# Mutations in an antibody Fv against a Bacteroidota SRPBCC family protein

Target, an SRPBCC family protein from Bacteroidota: MKTIKEKISKELDASPDKVWEVISAVGGVDKWFGSMIKSCKVENGKRFCQTADGIDLVEDILEVNHETKTFRFAIPKQDMLPVEDIVEIMVVRDADNGRATVDWSGSFKATEENGKIAKEAFKNLWTMGLEEMENYIQQNL

Starting Fv, with heavy (HC) and light (LC) chains each numbered sequentially: VH: QITLKESGPTLVKPTQTLTLTCTFSGFSFSTSFGIISWIRQPPGKALEWLALISFLGVTANNPSLKSRLTVTKDTSKNQVVLTMTNMDPVDTATYYCARRRSAFNIDYWGQGTLVTVSS VL: DIQMTQSPSSLSTSVGDRVTITCRASQGISNRLAWYQQKPGKAPKLLIYEASKLQSGVASRFSGSGSGTDFTFTISSLQPEDVATYFCQQGYFFDTTFGQGTKLEIK

Predicted complex (target, then binder):
């Protein structure tokens, strides 16, 4: 088992403040990422989500930093991907013309072969999530 | 209820390309972490994994057959398509599509389709 | 490439007997092992996942145990409808592999 890291960066057609408002709410993932998340609630420093296909996720909220626009959480146990000890970080940065760039990164433990496949899956999942977040902001904020 | 069904030709000549379609219902590929796998079983022999595809863009082929296999999806039709080039009589087998709900387990299998490769 | 070796390759026994089938992985796969039942002309059916967990709707006479490299599948009391071939499958890697199968018959 090795520690493996992956990251994407995407510029959104939305202001950094609006993007950070969505991320820092911690809950509401079912509203902006509804294709993958059916329900979401936050309780006692944890985020409880159910995927659209009925898988339960429990996420430990590690950091919500409004000064650096950094959100960090962990998924210590899950069976969707052949990886362990997931930690994810989302950072909102200023981009040109009042837009935002979101850096979404993560680390996890996996075998070398499983890790290669999981890196691709994470990149695609995060890309889809940021596209849906952008659409959500444009339609609702 | 979740179902999968394989469709395509049952007889193929050597050197031809096989195209099989897996049609599924009871779940949506667009709202699932599910993986569709193709698996074959030669008569009287063990199961052999061929390829997989997920909605999240993960694809993988059995290394021993890698250059011969292509897997694609059509999420609007709930279909996955396997293409296997340069068929040979040793490729005669029952071909299954199957769902992996998670990374670890195949929970639903199609009924399978026997493909015979002969002159 | 993980090799999965089943034992025995075939077994003939009586209704009501206890049946034990073993599966060995060529390297550690944690608890990522499943057991399938396949009747002639039919697709495999999942019985046991994560080495020891019973799939929904599967009879309680079926059980599994083990972790790492050595795994055991048990039928506590063989029934006539249990005549089938049984396969193990590792799910530790995406390019999953299957055991060669154990053909179970009734005397």
């Amino acid at each position: 088992m090795k520690t493996i890291k992956e990251k994407i960066s995407k510029e959104l057609d939305a202001s950094p403040d609006k993007v950070w408002e969505v991320i820092s709410a911690v809950g509401g993932v079912d509203k902006w990422f509804g294709s993958m998340i059916k329900s979401c609630k936050v309780e006692n420093g944890k985020r409880f989500c159910q995927t659209a296909d009925g898988i339960d996720l429990v996420e430990d909220i590690l950091e919500v930093n409004h000064e650096t626009k950094t959100f960090r959480f962990a998924i210590p146990k899950q069976d969707m991907l052949p990886v362990e000890d997931i930690v994810e970080i989302m950072v909102v940065r200023d981009a040109d013309n009042g837009r935002a760039t979101v850096d979404w990164s993560g680390s996890f433990k996996a075998t070398e072969e499983n890790g290669k496949i999981a890196k691709e899956a994470f990149k695609n999942l995060w890309t889809m999530g940021l596209e849906e977040m952008e659409n959500y902001i444009q339609q609702n904020l | 209820q979740i179902t999968l069904k394989e469709s395509g030709p049952t007889l193929v000549k050597p050197t031809q390309t096989l195209t099989l379609t897996c049609t599924f219902s009871g779940f949506s590929f667009s709202t699932s972490f599910g993986i569709i796998s193709w698996i074959r079983q030669p008569p009287g022999k063990a199961l052999e994994w061929l390829a997989l595809i997920s909605f999240l863009g993960v694809t993988a082929n059995n290394p021993s057959l890698k250059s011969r296999l292509t897997v694609t999806k059509d999420t609007s039709k709930n279909q996955v398509v396997l293409t296997m080039t340069n068929m040979d009589p040793v490729d005669t087998a029952t071909y299954y599509c199957a769902r992996r709900r998670s990374a670890f387990n195949i929970d639903y299998w199609g009924q399978g389709t026997l493909v015979t490769v002969s002159s | 490439d993980i090799q999965m070796t089943q034992s025995p390759s075939s077994l003939s026994t009586s209704v009501g007997d206890r049946v034990t089938i073993t599966c060995r992985a060529s390297q550690g796969i944690s608890n990522r092992l499943a057991w399938y039942q396949q009747k002639p002309g039919k697709a495999p059916k999942l019985l046991i996942y994560e080495a020891s967990k019973l799939q929904s709707g599967v009879a309680s006479r079926f059980s599994g145990s083990g972790s790492g490299t050595d795994f055991t599948f048990t039928i506590s009391s063989l029934q006539p409808e249990d005549v089938a071939t049984y396969f193990c499958q590792q799910g530790y890697f995406f390019d999953t592999t299957f055991g060669q199968g154990t053909k179970l018959e009734i005397k």

All structures and binding outcomes here are computed predictions, and none is measured.

## HC A60L and LC F93M

HC A60 has no consistent target contact, while LC F93 rests on target T111. The pair of mutations is predicted to be tolerated, without gain, so the starting Fv remains the parent. HC L60 reaches target I117, and LC M93 adds target E113 and N114, but these extra contacts apparently count for little.

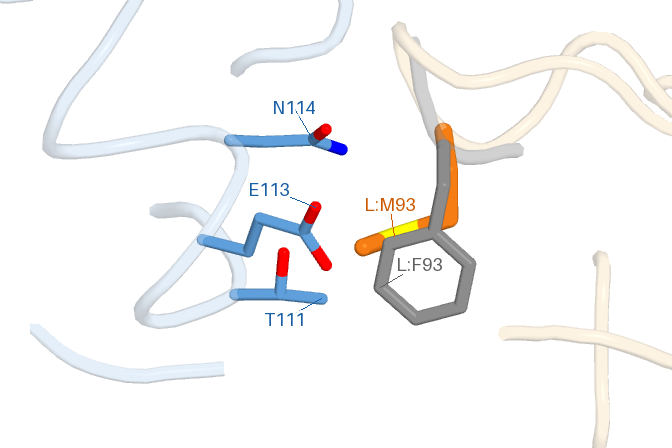
LC F93M beside target T111, E113 and N114, with the old side chain gray, the new one orange and target residues blue. In every panel, a dashed line is a polar contact in that particular model; a bond that most other predictions lack is treated as absent in the text.

## HC F33I/A103I

HC F33 lies against target M36, T51, M80 and L125, with a backbone hydrogen bond to D53. HC A103 touches target L81 and P82 and bonds backbone to backbone with D79. This mutant is less likely to bind, by the model. No reliable pose emerges; branched isoleucine may underfill the first site or crowd the second.

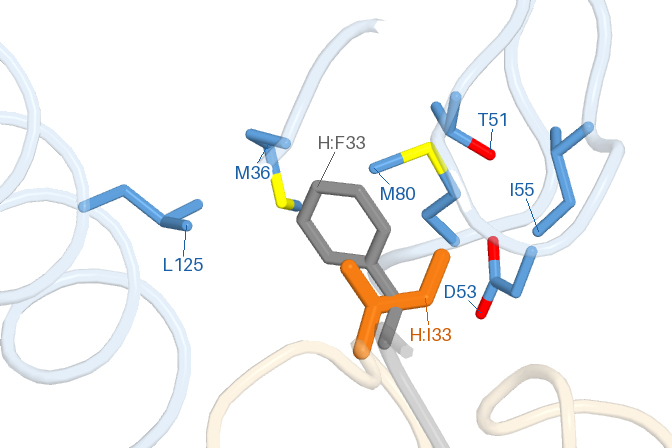
HC F33I among target M36, T51, M80 and L125.

## HC T31K/S32Y

Both original residues hydrogen-bond to target D53, HC T31 through its backbone. The modelled interaction stays about the same. HC K31 meets target A52 and HC Y32 only grazes D53, while a new bond from HC R101 to the D53 backbone may offset those lost.

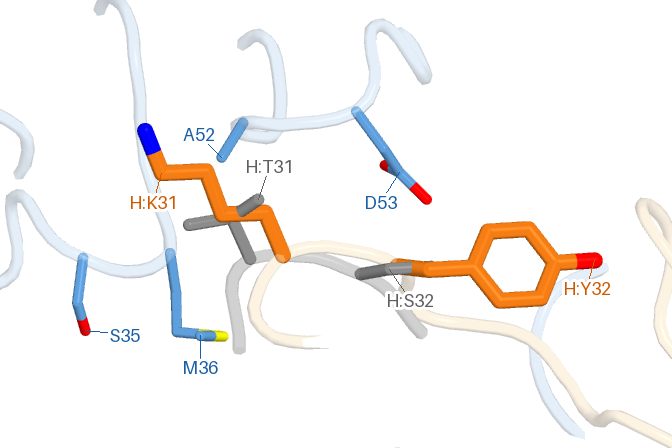
HC T31K/S32Y near target S35, M36, A52 and D53.

## HC F104L and LC E50D

HC F104 covers target D79 and P82, and LC E50 puts a like charge near that aspartate. Together the mutations are predicted to be severely damaging. The complex is too uncertain to read, but losing the ring while keeping the negative charge may suit this loop poorly.

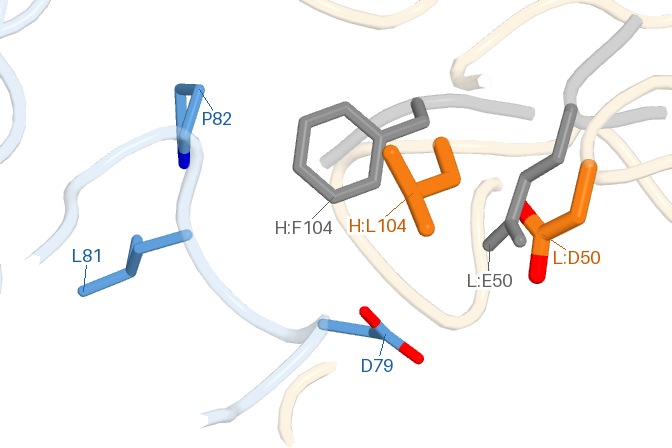
HC F104L and LC E50D with target D79, L81 and P82.

## HC F104Y and LC F93W

HC F104 contacts target D79 and P82, and LC F93 contacts target T111. By the model, this mutant is about as likely to bind as the parent. HC Y104 keeps target D79, whereas LC W93 finds no stable partner, suggesting that its position's contact with target T111 is dispensable.

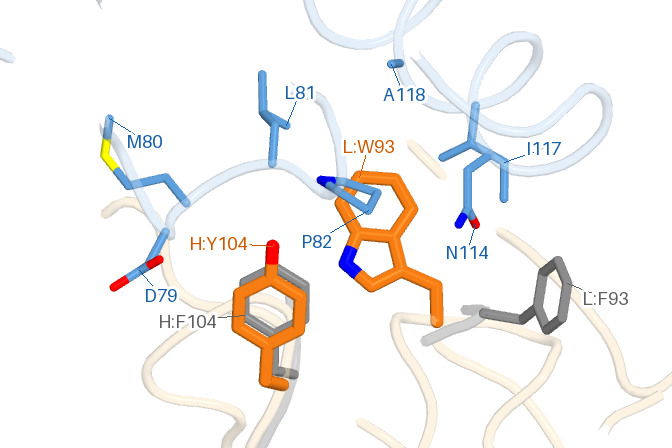
HC F104Y and LC F93W with target D79, P82, N114 and I117.

## HC F33L/A103H

HC F33 occupies the hydrophobic patch around target M36 and M80, and HC A103 sits against the target's D79–P82 loop. The modelled interaction gets weaker. With no dependable pose, a lost aromatic face and excess bulk against the loop are both plausible causes.

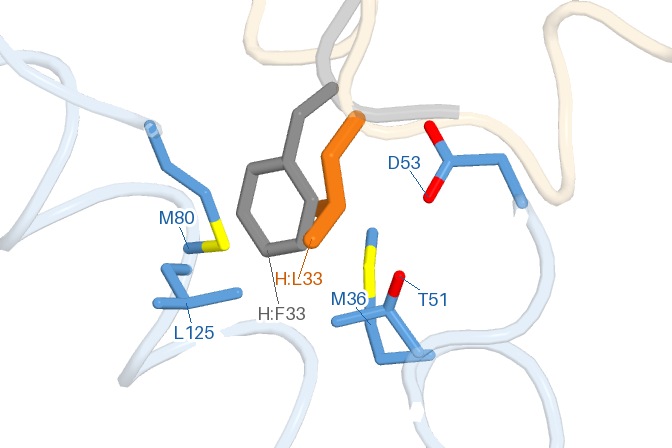
HC F33L with target M36, T51, D53, M80 and L125.

## HC F104H and LC E50N

HC F104 and LC E50 both neighbor target D79, and the ring also touches target P82. The combination is predicted to be neutral. HC H104 still contacts target D79, and LC N50 replaces the like charge with a hydrogen bond. Any benefit may be cancelled by losing the target P82 contact and the bond from HC F33 to target D53.

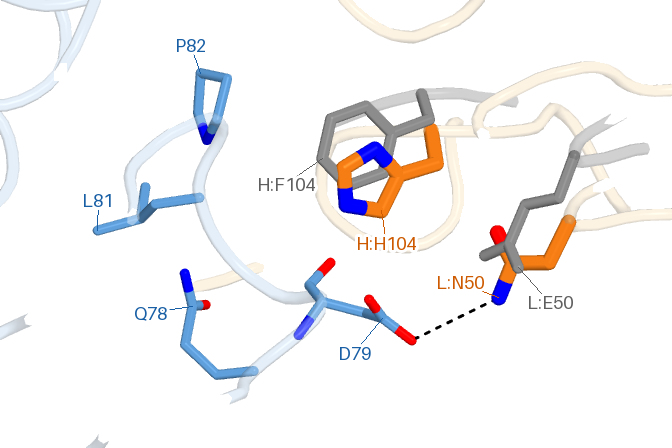
HC F104H and LC E50N near target Q78, D79, L81 and P82.

## HC R101N and LC E50D

HC R101 only brushes target D53, G54 and I55, while LC E50 lies near target D79. These mutations are predicted to diminish binding sharply. The Fv cannot be placed with confidence. Removing a positive charge near an aspartate could be costly, but LC E50D also appears in the earlier severe loss and may contribute to both.

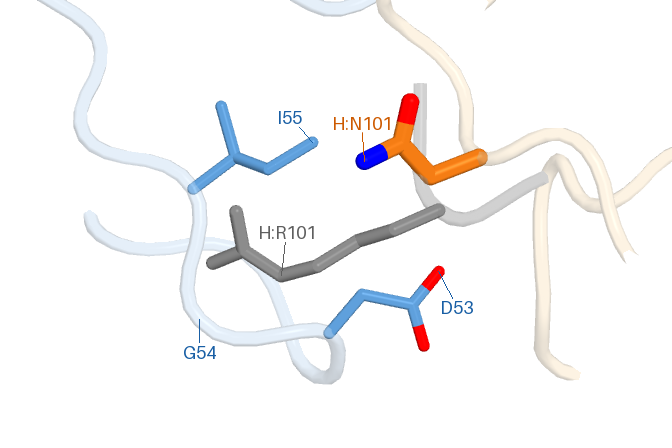
HC R101N beside target D53, G54 and I55.

## HC T31V/F33N

Both CDR-H1 residues make backbone hydrogen bonds to target D53, and HC F33 also fills the methionine-rich patch. The mutant is far less likely to bind, by the model. Its contacts are unresolved, though small, polar asparagine seems a poor match for that patch; HC T31V may share the blame.

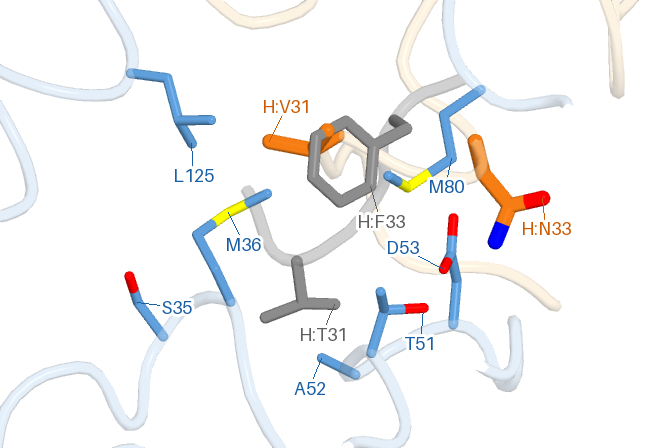
HC T31V/F33N laid onto the parent's pose, with target M36, T51, D53 and M80.

## LC Y92L

LC Y92, in CDR-L3, leans on target T111 and makes a backbone hydrogen bond to N114. Leucine here is predicted to be damaging. No trustworthy pose shows why, but the tyrosine side chain may help hold the loop in position for that bond.

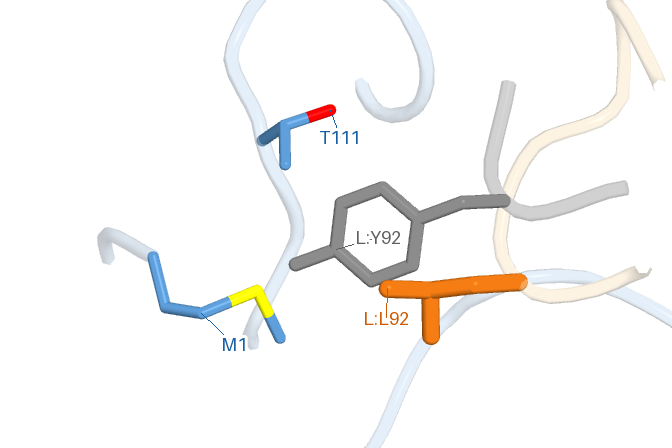
LC Y92L near target M1 and T111.

## HC F33L/F55L

HC F33 nestles against target M36 and M80, and HC F55 against target M128. With two leucines, the modelled interaction weakens. The new geometry is uncertain; aromatic rings pair well with methionine, so either loss could matter.

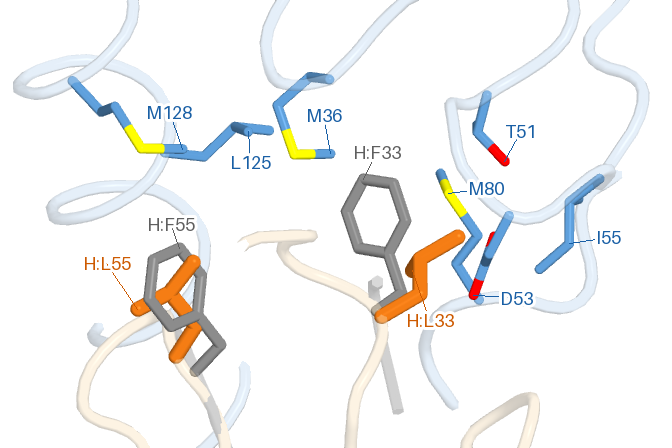
HC F33L/F55L with target M36, M80, L125 and M128.

## LC F93L/F94Y

LC F93 touches target T111, and LC F94 spans target P82 and I117. The pair is predicted to boost binding, and this mutant becomes the parent. LC L93 keeps target T111, while LC Y94 keeps target I117 and gains a backbone hydrogen bond to N114. CDR-L3 may sit better, though neither mutation alone can be credited.

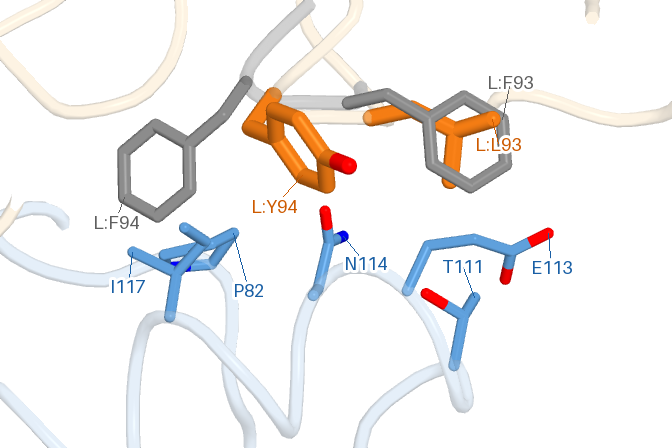
LC F93L/F94Y with target P82, T111, N114 and I117.

## HC S102R and LC Y94F

HC S102 abuts target D79, and LC Y94 engages target N114 and I117. Predicted binding is essentially unchanged, and the parent is kept. LC F94 retains the backbone bond, so the hydroxyl seems unnecessary for it. HC R102 touches target D79, but LC R32 loses its salt bridge there, perhaps because the arginines compete.

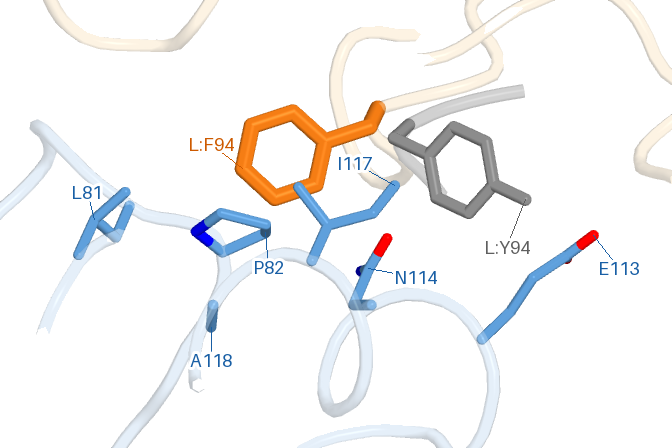
LC Y94F among target P82, N114 and I117.

## HC G34V/S102T

HC G34 makes no lasting target contact, while HC S102 rests on target D79. This combination is predicted to be advantageous and is carried forward. HC V34 stays off the target, HC T102 keeps the same partner, and LC D95 nears the like-charged target E113. These contacts do not explain the gain; the branched side chains might stiffen their loops.

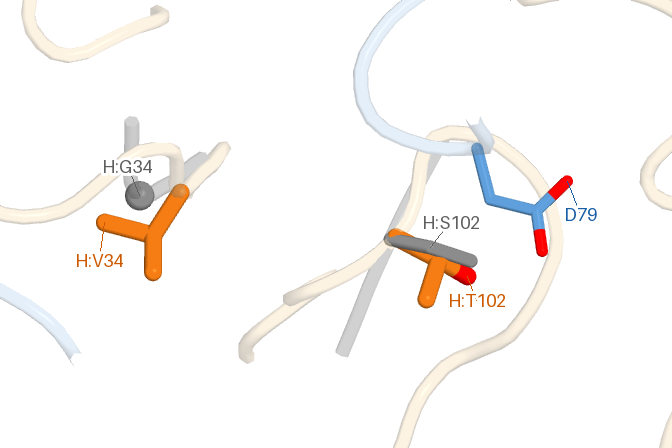
HC G34V/S102T with target D79.

## LC Y92K/Y94T

In the new parent, these tyrosines together cover target P82, T111, N114 and I117, and each forms a backbone bond to N114. The modelled interaction gets much weaker. No clear binding mode remains, possibly because flexible lysine and short threonine cannot replace the rings' broad surfaces.

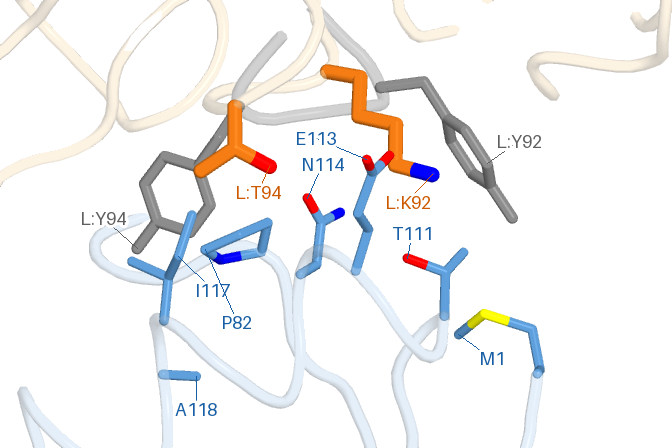
LC Y92K/Y94T laid onto the parent's pose, with target P82, T111, N114 and I117.

## HC L56T

HC L56, in CDR-H2, presses on helical target residues A121 and L125, with a backbone hydrogen bond to N124. Threonine is predicted to diminish binding. It keeps the bond and touches target N124 and L125 but loses A121, suggesting that this surface prefers a longer, nonpolar side chain.

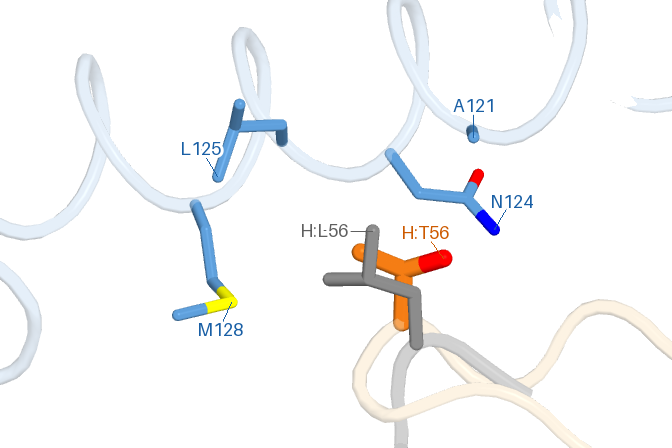
HC L56T against target A121, N124, L125 and M128.

## HC F33W

In this parent, HC F33 contacts target M36, T51 and M80 and makes a backbone bond to D53. Tryptophan is predicted to boost binding greatly and is kept. It preserves those contacts and adds target I55, L81 and L125, so the larger ring probably fills the hydrophobic patch more completely. The like-charge pairing of LC D95 with target E113 also disappears.

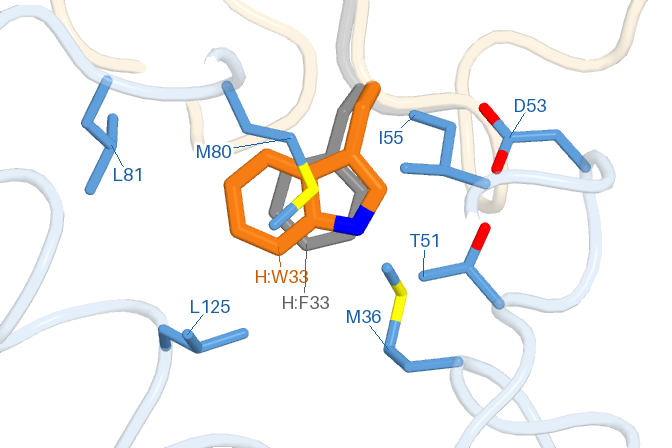
HC F33W among target M36, T51, I55, M80, L81 and L125.

## HC F33W/G34V/S102T and LC F93L/F94Y

The best design overall combines these mutations and is, by the model, far more likely to bind than the starting Fv.

Its sequence: VH: QITLKESGPTLVKPTQTLTLTCTFSGFSFSTSWVIISWIRQPPGKALEWLALISFLGVTANNPSLKSRLTVTKDTSKNQVVLTMTNMDPVDTATYYCARRRTAFNIDYWGQGTLVTVSS VL: DIQMTQSPSSLSTSVGDRVTITCRASQGISNRLAWYQQKPGKAPKLLIYEASKLQSGVASRFSGSGSGTDFTFTISSLQPEDVATYFCQQGYLYDTTFGQGTKLEIK

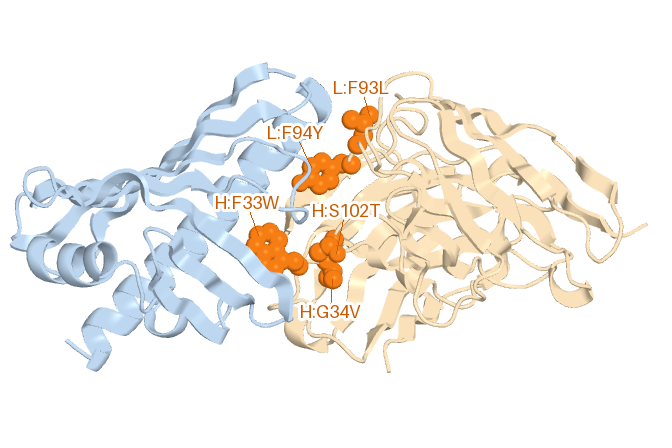
The final complex, with the target pale blue, the Fv pale orange and side chains changed from the start as orange spheres.

## What the predictions favor

The clearest preference is for a large aromatic at HC 33, ideally tryptophan, in the hydrophobic patch around target M36, M80 and L125. The predictions also favor leucine over threonine at HC 56, against the target helix, and tyrosine at LC 92 with an aromatic at LC 94, both making backbone bonds to target N114. At HC 104, phenylalanine, tyrosine and histidine all appear acceptable beside target D79.

The target's aspartates seem to suit positive partners: in the final model, HC R101 forms a salt bridge with target D53, and LC R32 with target D79. HC V34/T102 and LC L93/Y94 are favored as pairs, while HC 31, 32 and 60 look permissive.

The predictions argue against smaller, nonaromatic residues at HC 33 and LC 92. Bulk at HC 103, leucine at HC 55 or 104, asparagine at HC 101 and aspartate at LC 50 are also suspect, although these, like the smaller residues at HC 33, appear only in double mutants.